The starting design was an 84-residue helical minibinder that lay with its second helix against the target, an integron protein from Erythrobacteraceae.

Target sequence: MLAACSQPQEDNAPADTAPVAAPAETVAPAPAAYDGPIPKPIRIGGDGPDFDACSTFAEVAEYDAEGEDKPYVHDAPSTSTKSRDILAAGQGVQICTSENGMSGIVYPGEDQTAADCGTAGPAATEENYTGPCRSGWVEKRFLETIAG

Starting binder sequence: NSSEEIEKLIRLAEKLLKNPDRKYYAQYYVAKLMSKVPRIIEDEEAKEYLMERLNIMMGLDDGQIEELKRKVEEMIAFLKELRQ

Predicted starting complex, target first:
């Protein structure tokens, strides 16, 4: 007698995937591939204290600067989120994490050096980046990994 | 503070010398050295010498490649002495 209506919700619930109802909770962005926080901080130190806080150095690949397909730096790992910056070809960045086909990067701004970022050495614990350098999410396809 | 850890600093400096004319690459390795020297080098005079040189290197312009190379080579020689 515990058959409890024989799983009628599985058959009668076209939205048996609770995530479909999630768009109603995050409906404003309509982000097919990403439903996390916006903005999303860059995590550093994930490889532990024996490694640099951001483990990889990359350079921005050549791209058509007059086209629409540019290495935008986004607030979250989704190209539908606001962009903060556009990277220049040949620009160096540190890759600290990745998500959803995007790299979470840290890089110096105009009046900064790579040393100012504090990510070229280990972090004591895994944490959100709160340092003075620029950061955000860029599609991996724009980055050429050079060094770890 | 072991020979092994000083050798790691030497290898980082040697990587810098492979591409001293690539601004972001060079700055990245200078920054790595600036982060690691205080953790590896215990002698205060040696640490101050290295950090002073690294700060100068971080401030060099793109057109000062030869000065950068010379300072990195001097630092490598100093580190080899410490390793011994």
């Amino acid at each position: 007698m515990l058959a409890a209506c024989s799983q009628p919700q599985e058959d009668n619930a076209p939205a048996d995937t609770a995530p479909v109802a999630a768009p109603a909770e995050t409906v404003a962005p309509a982000p097919a591939a990403y439903d996390g926080p916006i903005p999303k901080p860059i995590r550093i130190g994930g490889d532990g204290p024996d490694f640099d806080a951001c483990s990889t150095f990359a350079e921005v690949a050549e791209y058509d600067a007059e086209g629409e397909d540019k290495p935008y730096v986004h607030d979250a790992p989704s190209t539908s989120t606001k962009s903060r910056d556009i990277l220049a070809a040949g620009q160096g960045v540190q890759i600290c994490t990745s998500e959803n086909g995007m790299s979470g990067i840290v890089y110096p701004g105009e009046d900064q050096t790579a040393a100012d970022c504090g990510t070229a050495g280990p972090a004591a614990t895994e944490e959100n980046y709160t340092g003075p350098c620029r950061s955000g999410w860029v599609e991996k396809r724009f980055l050429e990994t050079i060094a770890g | 503070n072991s020979s092994e850890e000083i050798e790691k600093l030497i290898r980082l400096a040697e990587k810098l010398l492979k591409n001293p004319d690539r601004k972001y690459y060079a700055q990245y390795y200078v920054a790595k050295l600036m982060s690691k020297v205080p953790r590896i080098i215990e002698d205060e005079e040696a640490k101050e010498y290295l950090m002073e040189r690294l700060n100068i290197m971080m401030g060099l312009d793109d057109g000062q490649i030869e000065e950068l190379k010379r300072k990195v080579e001097e630092m490598i020689a100093f580190l080899k002495e410490l390793r011994q």

Along that helix, binder Tyr24 rested on target Gln91 and Gly92, Tyr25 on Ile146, and Tyr28 on Phe57 and Gln94. Binder Ala31 met target Ala114 and Ala115, Met34 met Ala115, and Arg39 reached Pro122. Salt bridges joined binder Lys32 and Lys36 to target Asp52, and the binder's loop residue Arg22 to Glu59. From the third helix, Met58 covered target Thr113 and Ala115.

Every binding verdict here was computed from predicted structures, and nothing was measured. Each candidate was built on and compared with the template, the best design up to that point.

## Candidate 1: Ala31

Replacing binder alanine 31 with leucine was predicted to be harmful. The alanine's methyl group had sat against target Ala114 and Ala115, and the candidate could not be placed reliably. There may have been too little room for leucine.

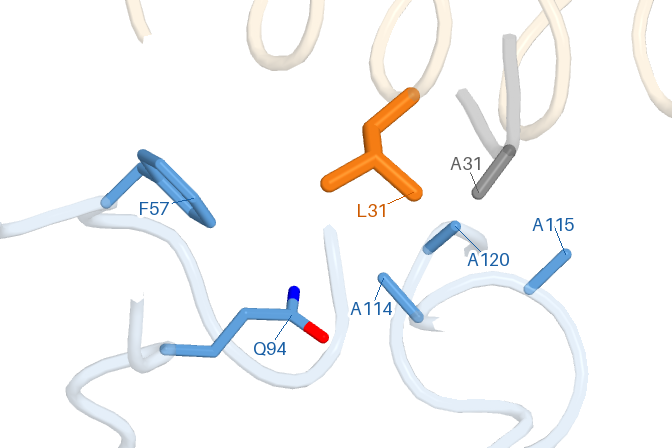
Alanine 31 to leucine, with the old side chain in gray, the new one in orange, and target residues including Ala114 and Ala115 in blue. In every panel, a dashed line is a polar contact in that particular model; the description keeps to bonds found in a majority of the models.

## Candidate 2: Tyr28

The modelled interface deteriorated on changing binder tyrosine 28 to arginine. The ring had lain against target Phe57 and Gln94, a fit that a flexible, charged side chain probably could not reproduce. No dependable binding arrangement emerged.

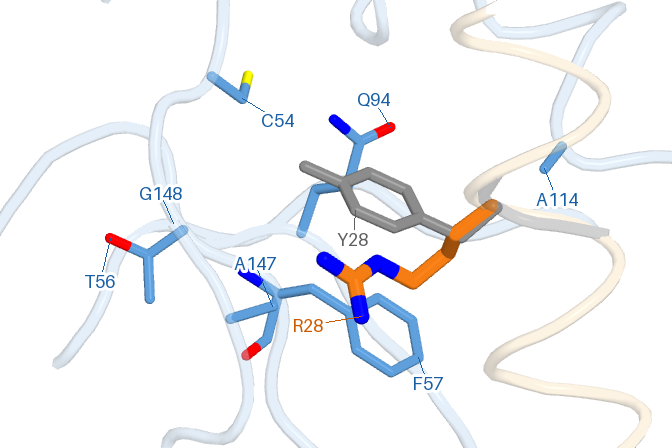
Tyrosine 28 to arginine, overlaid on the template's pose near target Phe57 and Gln94.

## Candidate 3: Ala31

Changing binder alanine 31 to isoleucine was predicted to weaken binding. The new contacts were uncertain, but as with leucine, extra bulk beside target Ala114 and Ala115 was a plausible cause.

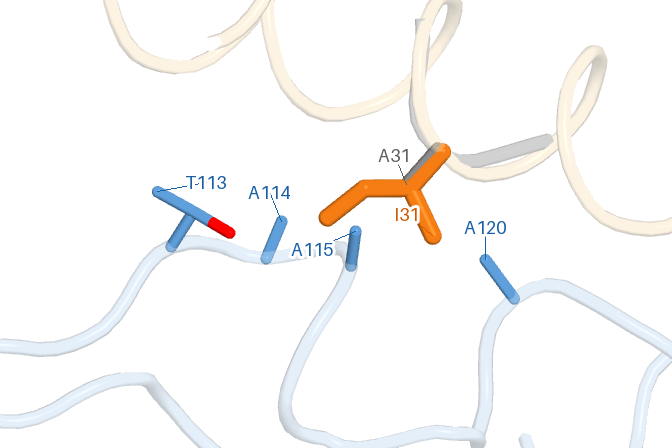
Alanine 31 to isoleucine, overlaid on the template's pose beside target Thr113, Ala114 and Ala115.

## Candidate 4: Arg22

The replacement of binder arginine 22 with serine was predicted to be harmless, but brought no gain and was not kept. Serine could not reproduce the salt bridge to target Glu59, which suggested that this pairing was dispensable, although the candidate's placement was uncertain.

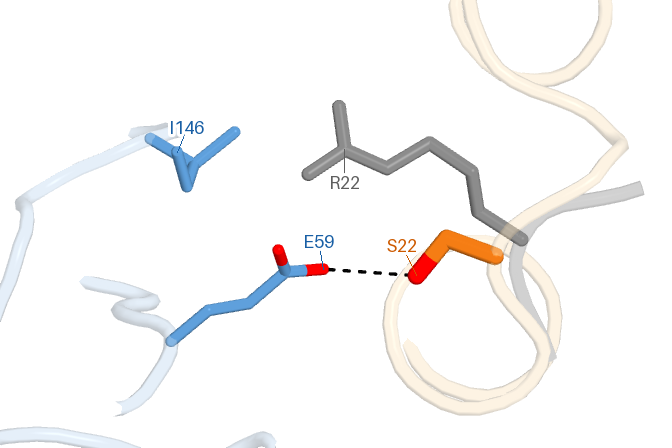
Arginine 22 to serine, with target Glu59 and Ile146.

## Candidate 5: Ala31

With binder alanine 31 changed to valine, the modelled interface deteriorated. Valine's position against target Ala114 and Ala115 could not be established. Leucine, isoleucine and valine had all fared worse than alanine, suggesting that a close approach mattered more here than added hydrophobic surface.

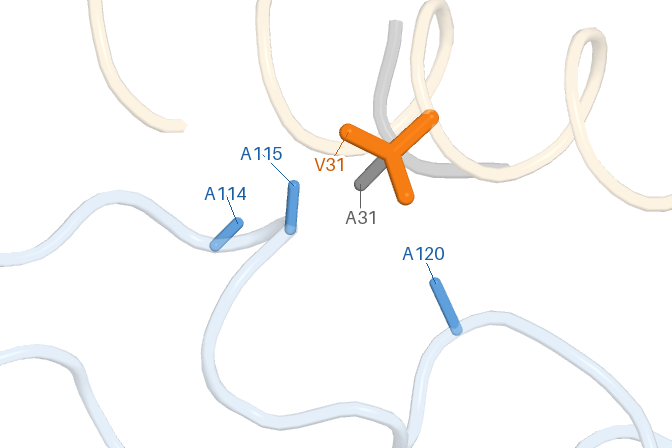
Alanine 31 to valine, with target Ala114, Ala115 and Ala120.

## Candidate 6: Arg22 and Tyr24

Two binder replacements, arginine 22 to glutamate and tyrosine 24 to phenylalanine, were together predicted to be harmful. The first reversed the charge that had paired with target Glu59, and the second removed the hydroxyl from the ring lying on Gln91 and Gly92. Either could have been responsible, and the predicted complex was too uncertain to help.

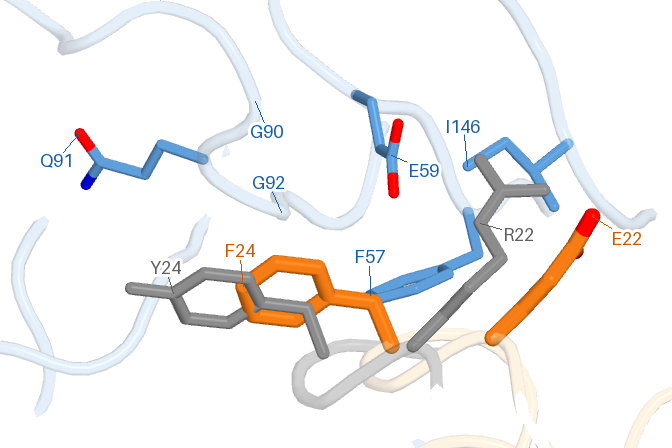
Arginine 22 to glutamate and tyrosine 24 to phenylalanine, near target Glu59, Gln91 and Gly92.

## Candidate 7: Lys32

Predicted binding weakened when binder lysine 32 became methionine. Methionine offered a similar length without the charge, so loss of the salt bridge to target Asp52 was a likely reason. Its own contacts remained unresolved.

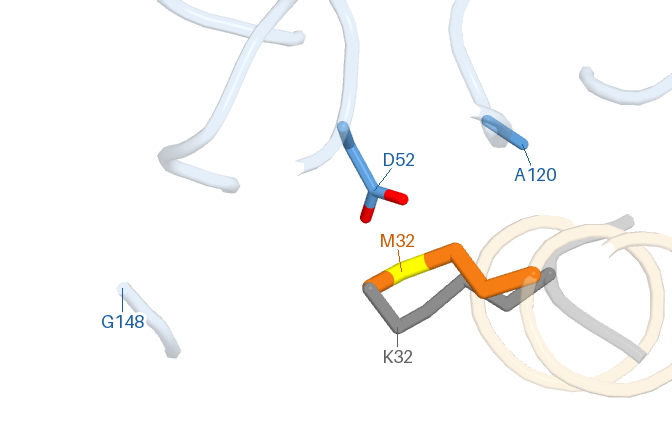
Lysine 32 to methionine, with target Asp52, Ala120 and Gly148.

## Candidate 8: Arg22

Changing binder arginine 22 to asparagine was predicted to be harmful. The charge that paired with target Glu59 was gone, and the binder had no trustworthy placement. Serine had removed the same charge without cost, so the contacts did not explain the difference.

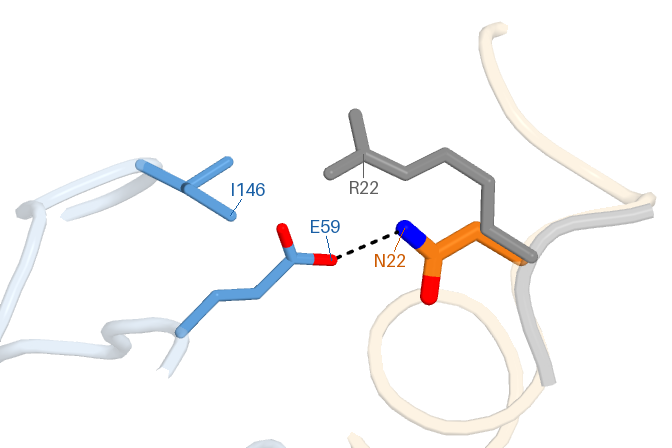
Arginine 22 to asparagine, with target Glu59 and Ile146.

## Candidate 9: Tyr25

On changing binder tyrosine 25 to leucine, the modelled interface improved greatly. Tyrosine had rested on target Ile146, whereas leucine engaged both Ile146 and Phe57, and neighbouring binder Tyr24 gained a contact with target Gly90. The smaller, nonpolar side chain probably fitted this hydrophobic patch better and let the helix settle. This candidate became the template.

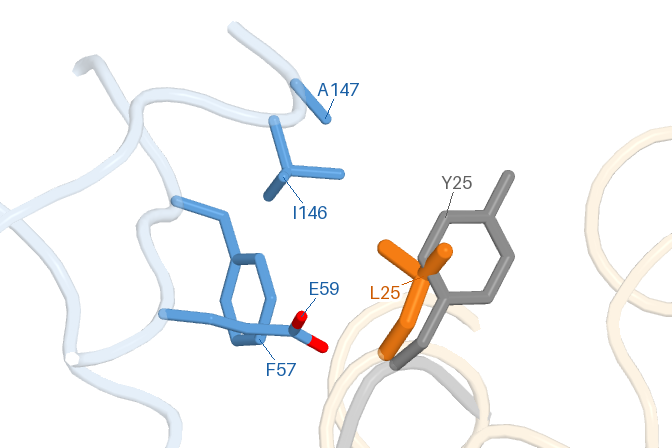
Tyrosine 25 to leucine, with target Phe57, Glu59, Ile146 and Ala147.

## Candidate 10: Lys32

Taking binder lysine 32 to arginine left the modelled interface about as good as before. Arginine preserved the salt bridge to target Asp52 and added a contact with Ala120, consistent with charge being the main requirement. The template retained lysine.

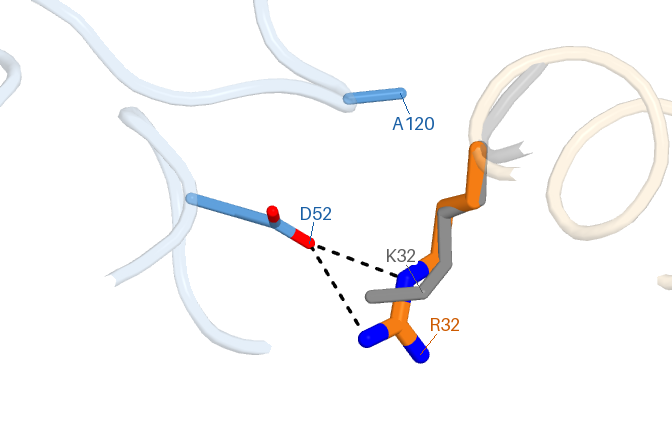
Lysine 32 to arginine, with target Asp52 and Ala120.

## Candidate 11: Tyr24 and Lys32

Changing binder tyrosine 24 to histidine and lysine 32 to leucine was predicted to weaken binding severely. In the template, the tyrosine spread across target Phe57, Gly90, Gln91 and Gly92, while the lysine paired with Asp52. The candidate found no convincing position on the target. A smaller ring and a missing charge could both have contributed, but their effects were not separable.

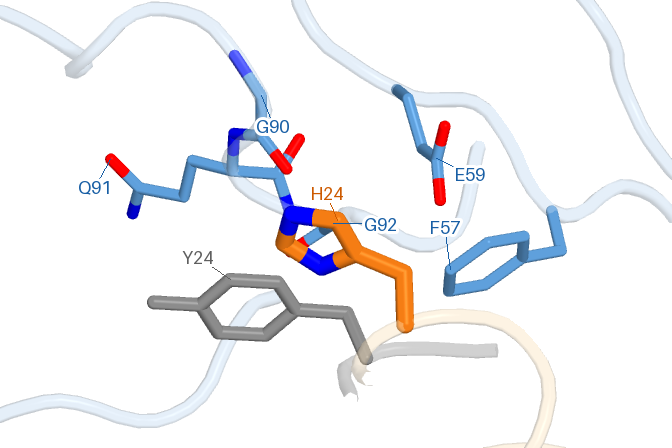
Tyrosine 24 to histidine, overlaid on the template's pose near target Phe57, Gly90, Gln91 and Gly92.

## Candidate 12: Tyr29 and Arg39

The binder replacements tyrosine 29 to lysine and arginine 39 to isoleucine were jointly predicted to be harmful. Position 29 traded a faint contact with target Ala147 for a hydrogen bond to the Gly148 backbone, while position 39 only grazed Pro122 before and after. Binder Tyr28 also gained packing against target Ala120, and binder Ser35 a hydrogen bond to that residue's backbone. These apparent gains did not account for the result.

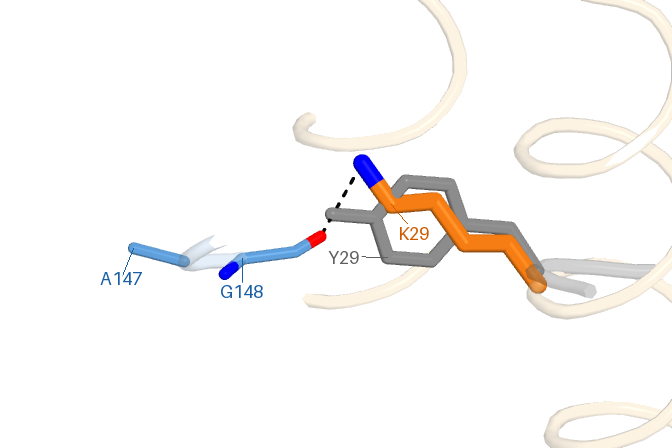
Tyrosine 29 to lysine, with target Ala147 and Gly148.

## Candidate 13: Ser35

When binder serine 35 became glycine, the modelled interface deteriorated sharply. Serine had only brushed target Ala120, Gly121 and Pro122, and glycine made no lasting contact. So small a loss hardly explained the effect; glycine's flexibility may have destabilized the main binding helix.

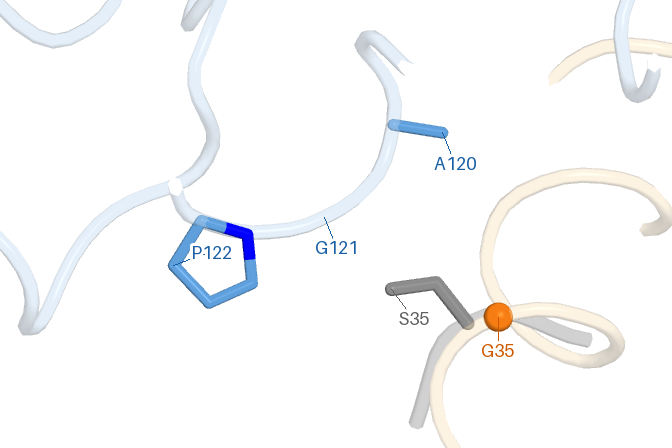
Serine 35 to glycine, with target Ala120, Gly121 and Pro122.

## Candidate 14: Met58

In the binder's third helix, changing methionine 58 to glutamine was predicted to be helpful. Methionine had lain on target Thr113 and Ala115, while glutamine stayed against Thr113 and hydrogen-bonded to it. Giving the threonine a polar partner apparently outweighed the lost Ala115 contact and the loss of binder Lys36's salt bridge to target Asp52. Gln58 joined Leu25 in the template.

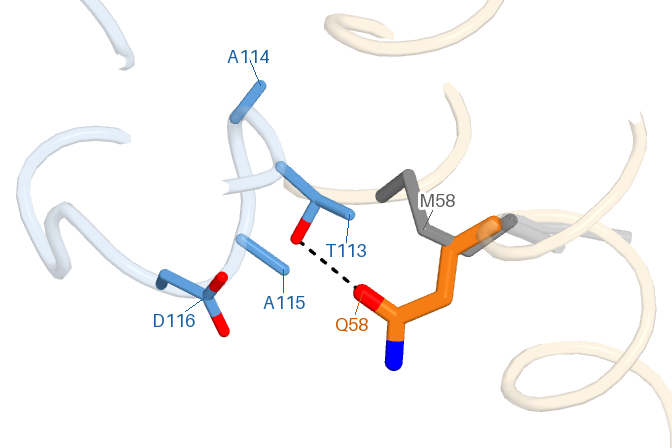
Methionine 58 to glutamine, with target Thr113, Ala114, Ala115 and Asp116.

## Candidate 15: Lys32

Replacing binder lysine 32 with isoleucine was predicted to weaken binding. Both side chains touched target Ala120, but only lysine paired with Asp52. Together with the methionine and arginine results, this pointed to a need for positive charge.

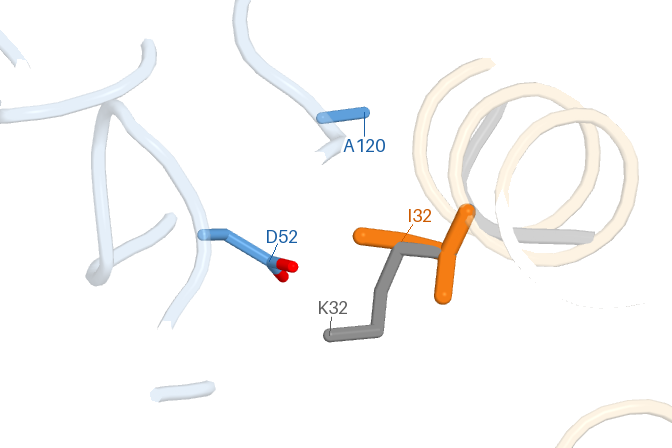
Lysine 32 to isoleucine, with target Asp52 and Ala120.

## Candidate 16: Ser35 and Lys36

Changing binder serine 35 to alanine and lysine 36 to arginine was predicted to strengthen binding. Where lysine had scarcely reached target Asp52, arginine formed a salt bridge with it and a hydrogen bond to the Ala120 backbone. Alanine kept serine's light contact with target Ala120 and Gly121, though not Pro122. Arginine's broad guanidinium group and alanine's preference for helices could each have helped, but neither was tested alone. Both entered the template.

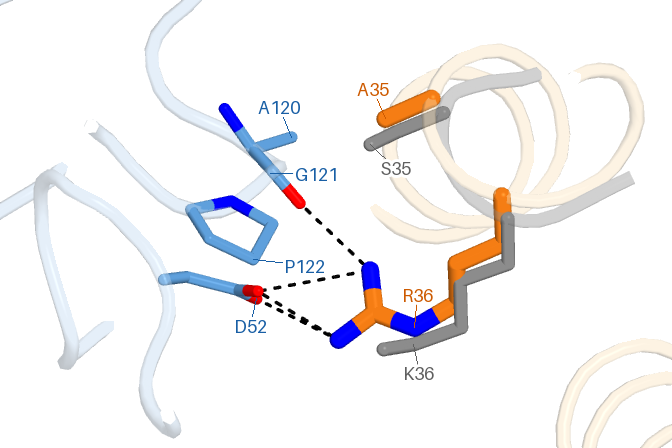
Serine 35 to alanine and lysine 36 to arginine, with target Asp52, Ala120, Gly121 and Pro122.

## Candidate 17: Arg22

The change of binder arginine 22 to leucine was predicted to be harmful. The salt bridge to target Glu59 disappeared with no stable contact in its place. Since serine had been tolerated earlier, the cost may have come from leucine suiting the loop poorly.

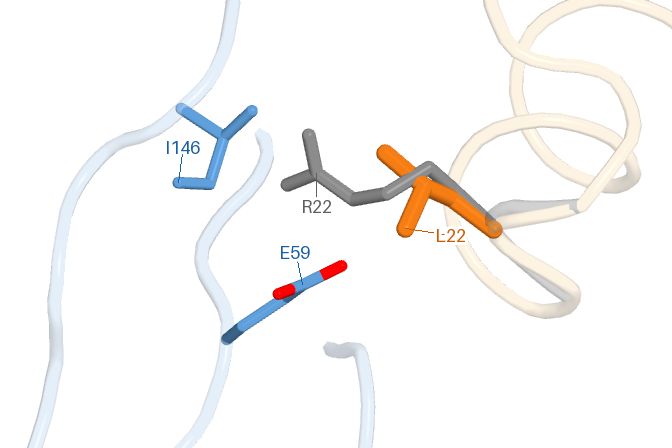
Arginine 22 to leucine, with target Glu59 and Ile146.

## Candidate 18: Tyr29

After binder tyrosine 29 was changed to valine, the modelled interface deteriorated. A marginal contact with target Ala147 vanished, and the losses spread: binder Tyr24 left target Phe57, Leu25 left Ile146, and Lys32 lost its salt bridge to Asp52. Valine, branched close to the backbone and less suited to helices, may have shifted how the helix sat.

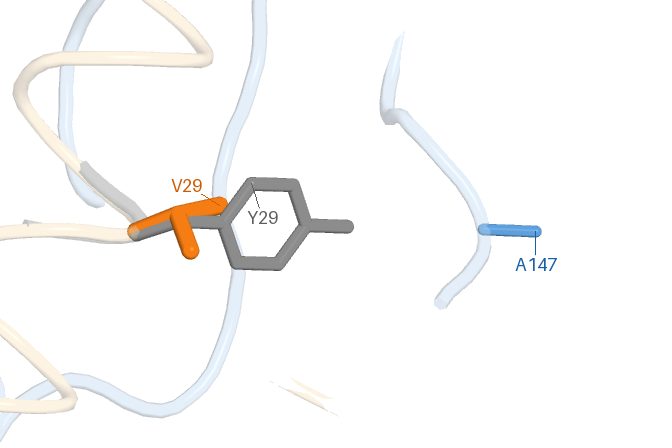
Tyrosine 29 to valine, with target Ala147.

## Candidate 19: Arg22

Changing binder arginine 22 to lysine was predicted to be harmless, with no gain, and the template kept arginine. Despite its charge, lysine held no persistent contact with target Glu59 or its neighbours, again suggesting that this salt bridge was optional.

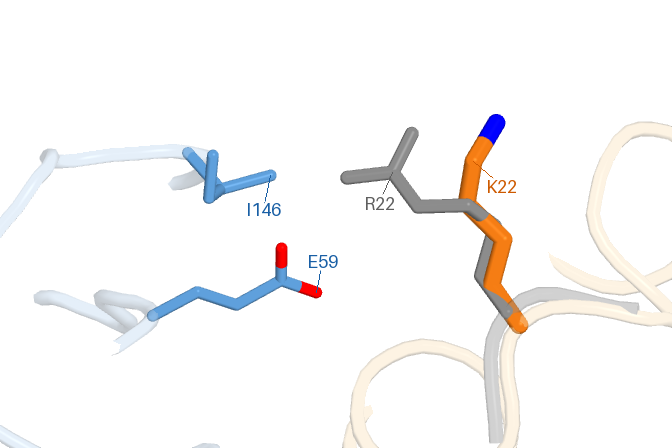
Arginine 22 to lysine, with target Glu59 and Ile146.

## The final design

Candidate 16 was the best overall, with a confidently modelled interface that was greatly improved over the start. It carried tyrosine 25 to leucine, serine 35 to alanine, lysine 36 to arginine and methionine 58 to glutamine.

Final binder sequence: NSSEEIEKLIRLAEKLLKNPDRKYLAQYYVAKLMARVPRIIEDEEAKEYLMERLNIMQGLDDGQIEELKRKVEEMIAFLKELRQ

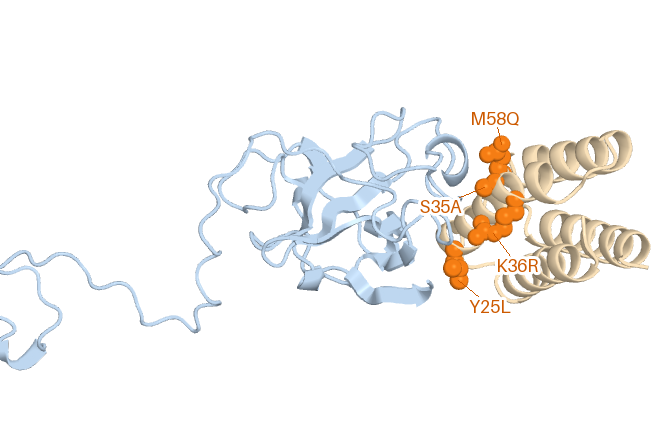
The final complex, with the target in pale blue, the binder in pale orange, and side chains that differ from the start as orange spheres.

## What the predictions favored

The predictions favored a helix that covered target Phe57 with binder Tyr24, Leu25 and Tyr28. Leucine at 25, which also met target Ile146, gave the largest gain. Further along, they preferred a small alanine at binder position 31, opposite target Ala114 and Ala115, and lysine or arginine at 32 for target Asp52. Binder Ala35 and Arg36 were favored as a pair, as was a hydrogen-bonding glutamine at 58 beside target Thr113. Binder Met34 and Arg39 added packing but were never tested individually.

The binder replacements to avoid, according to the predictions, were larger hydrophobic residues at 31, nonpolar ones at 32 and arginine at 28. Position 22 accepted arginine, lysine or serine, but not asparagine or leucine. Glycine at 35 and valine at 29 were also disfavored, suggesting that even positions with little target contact needed side chains that supported the binding helix.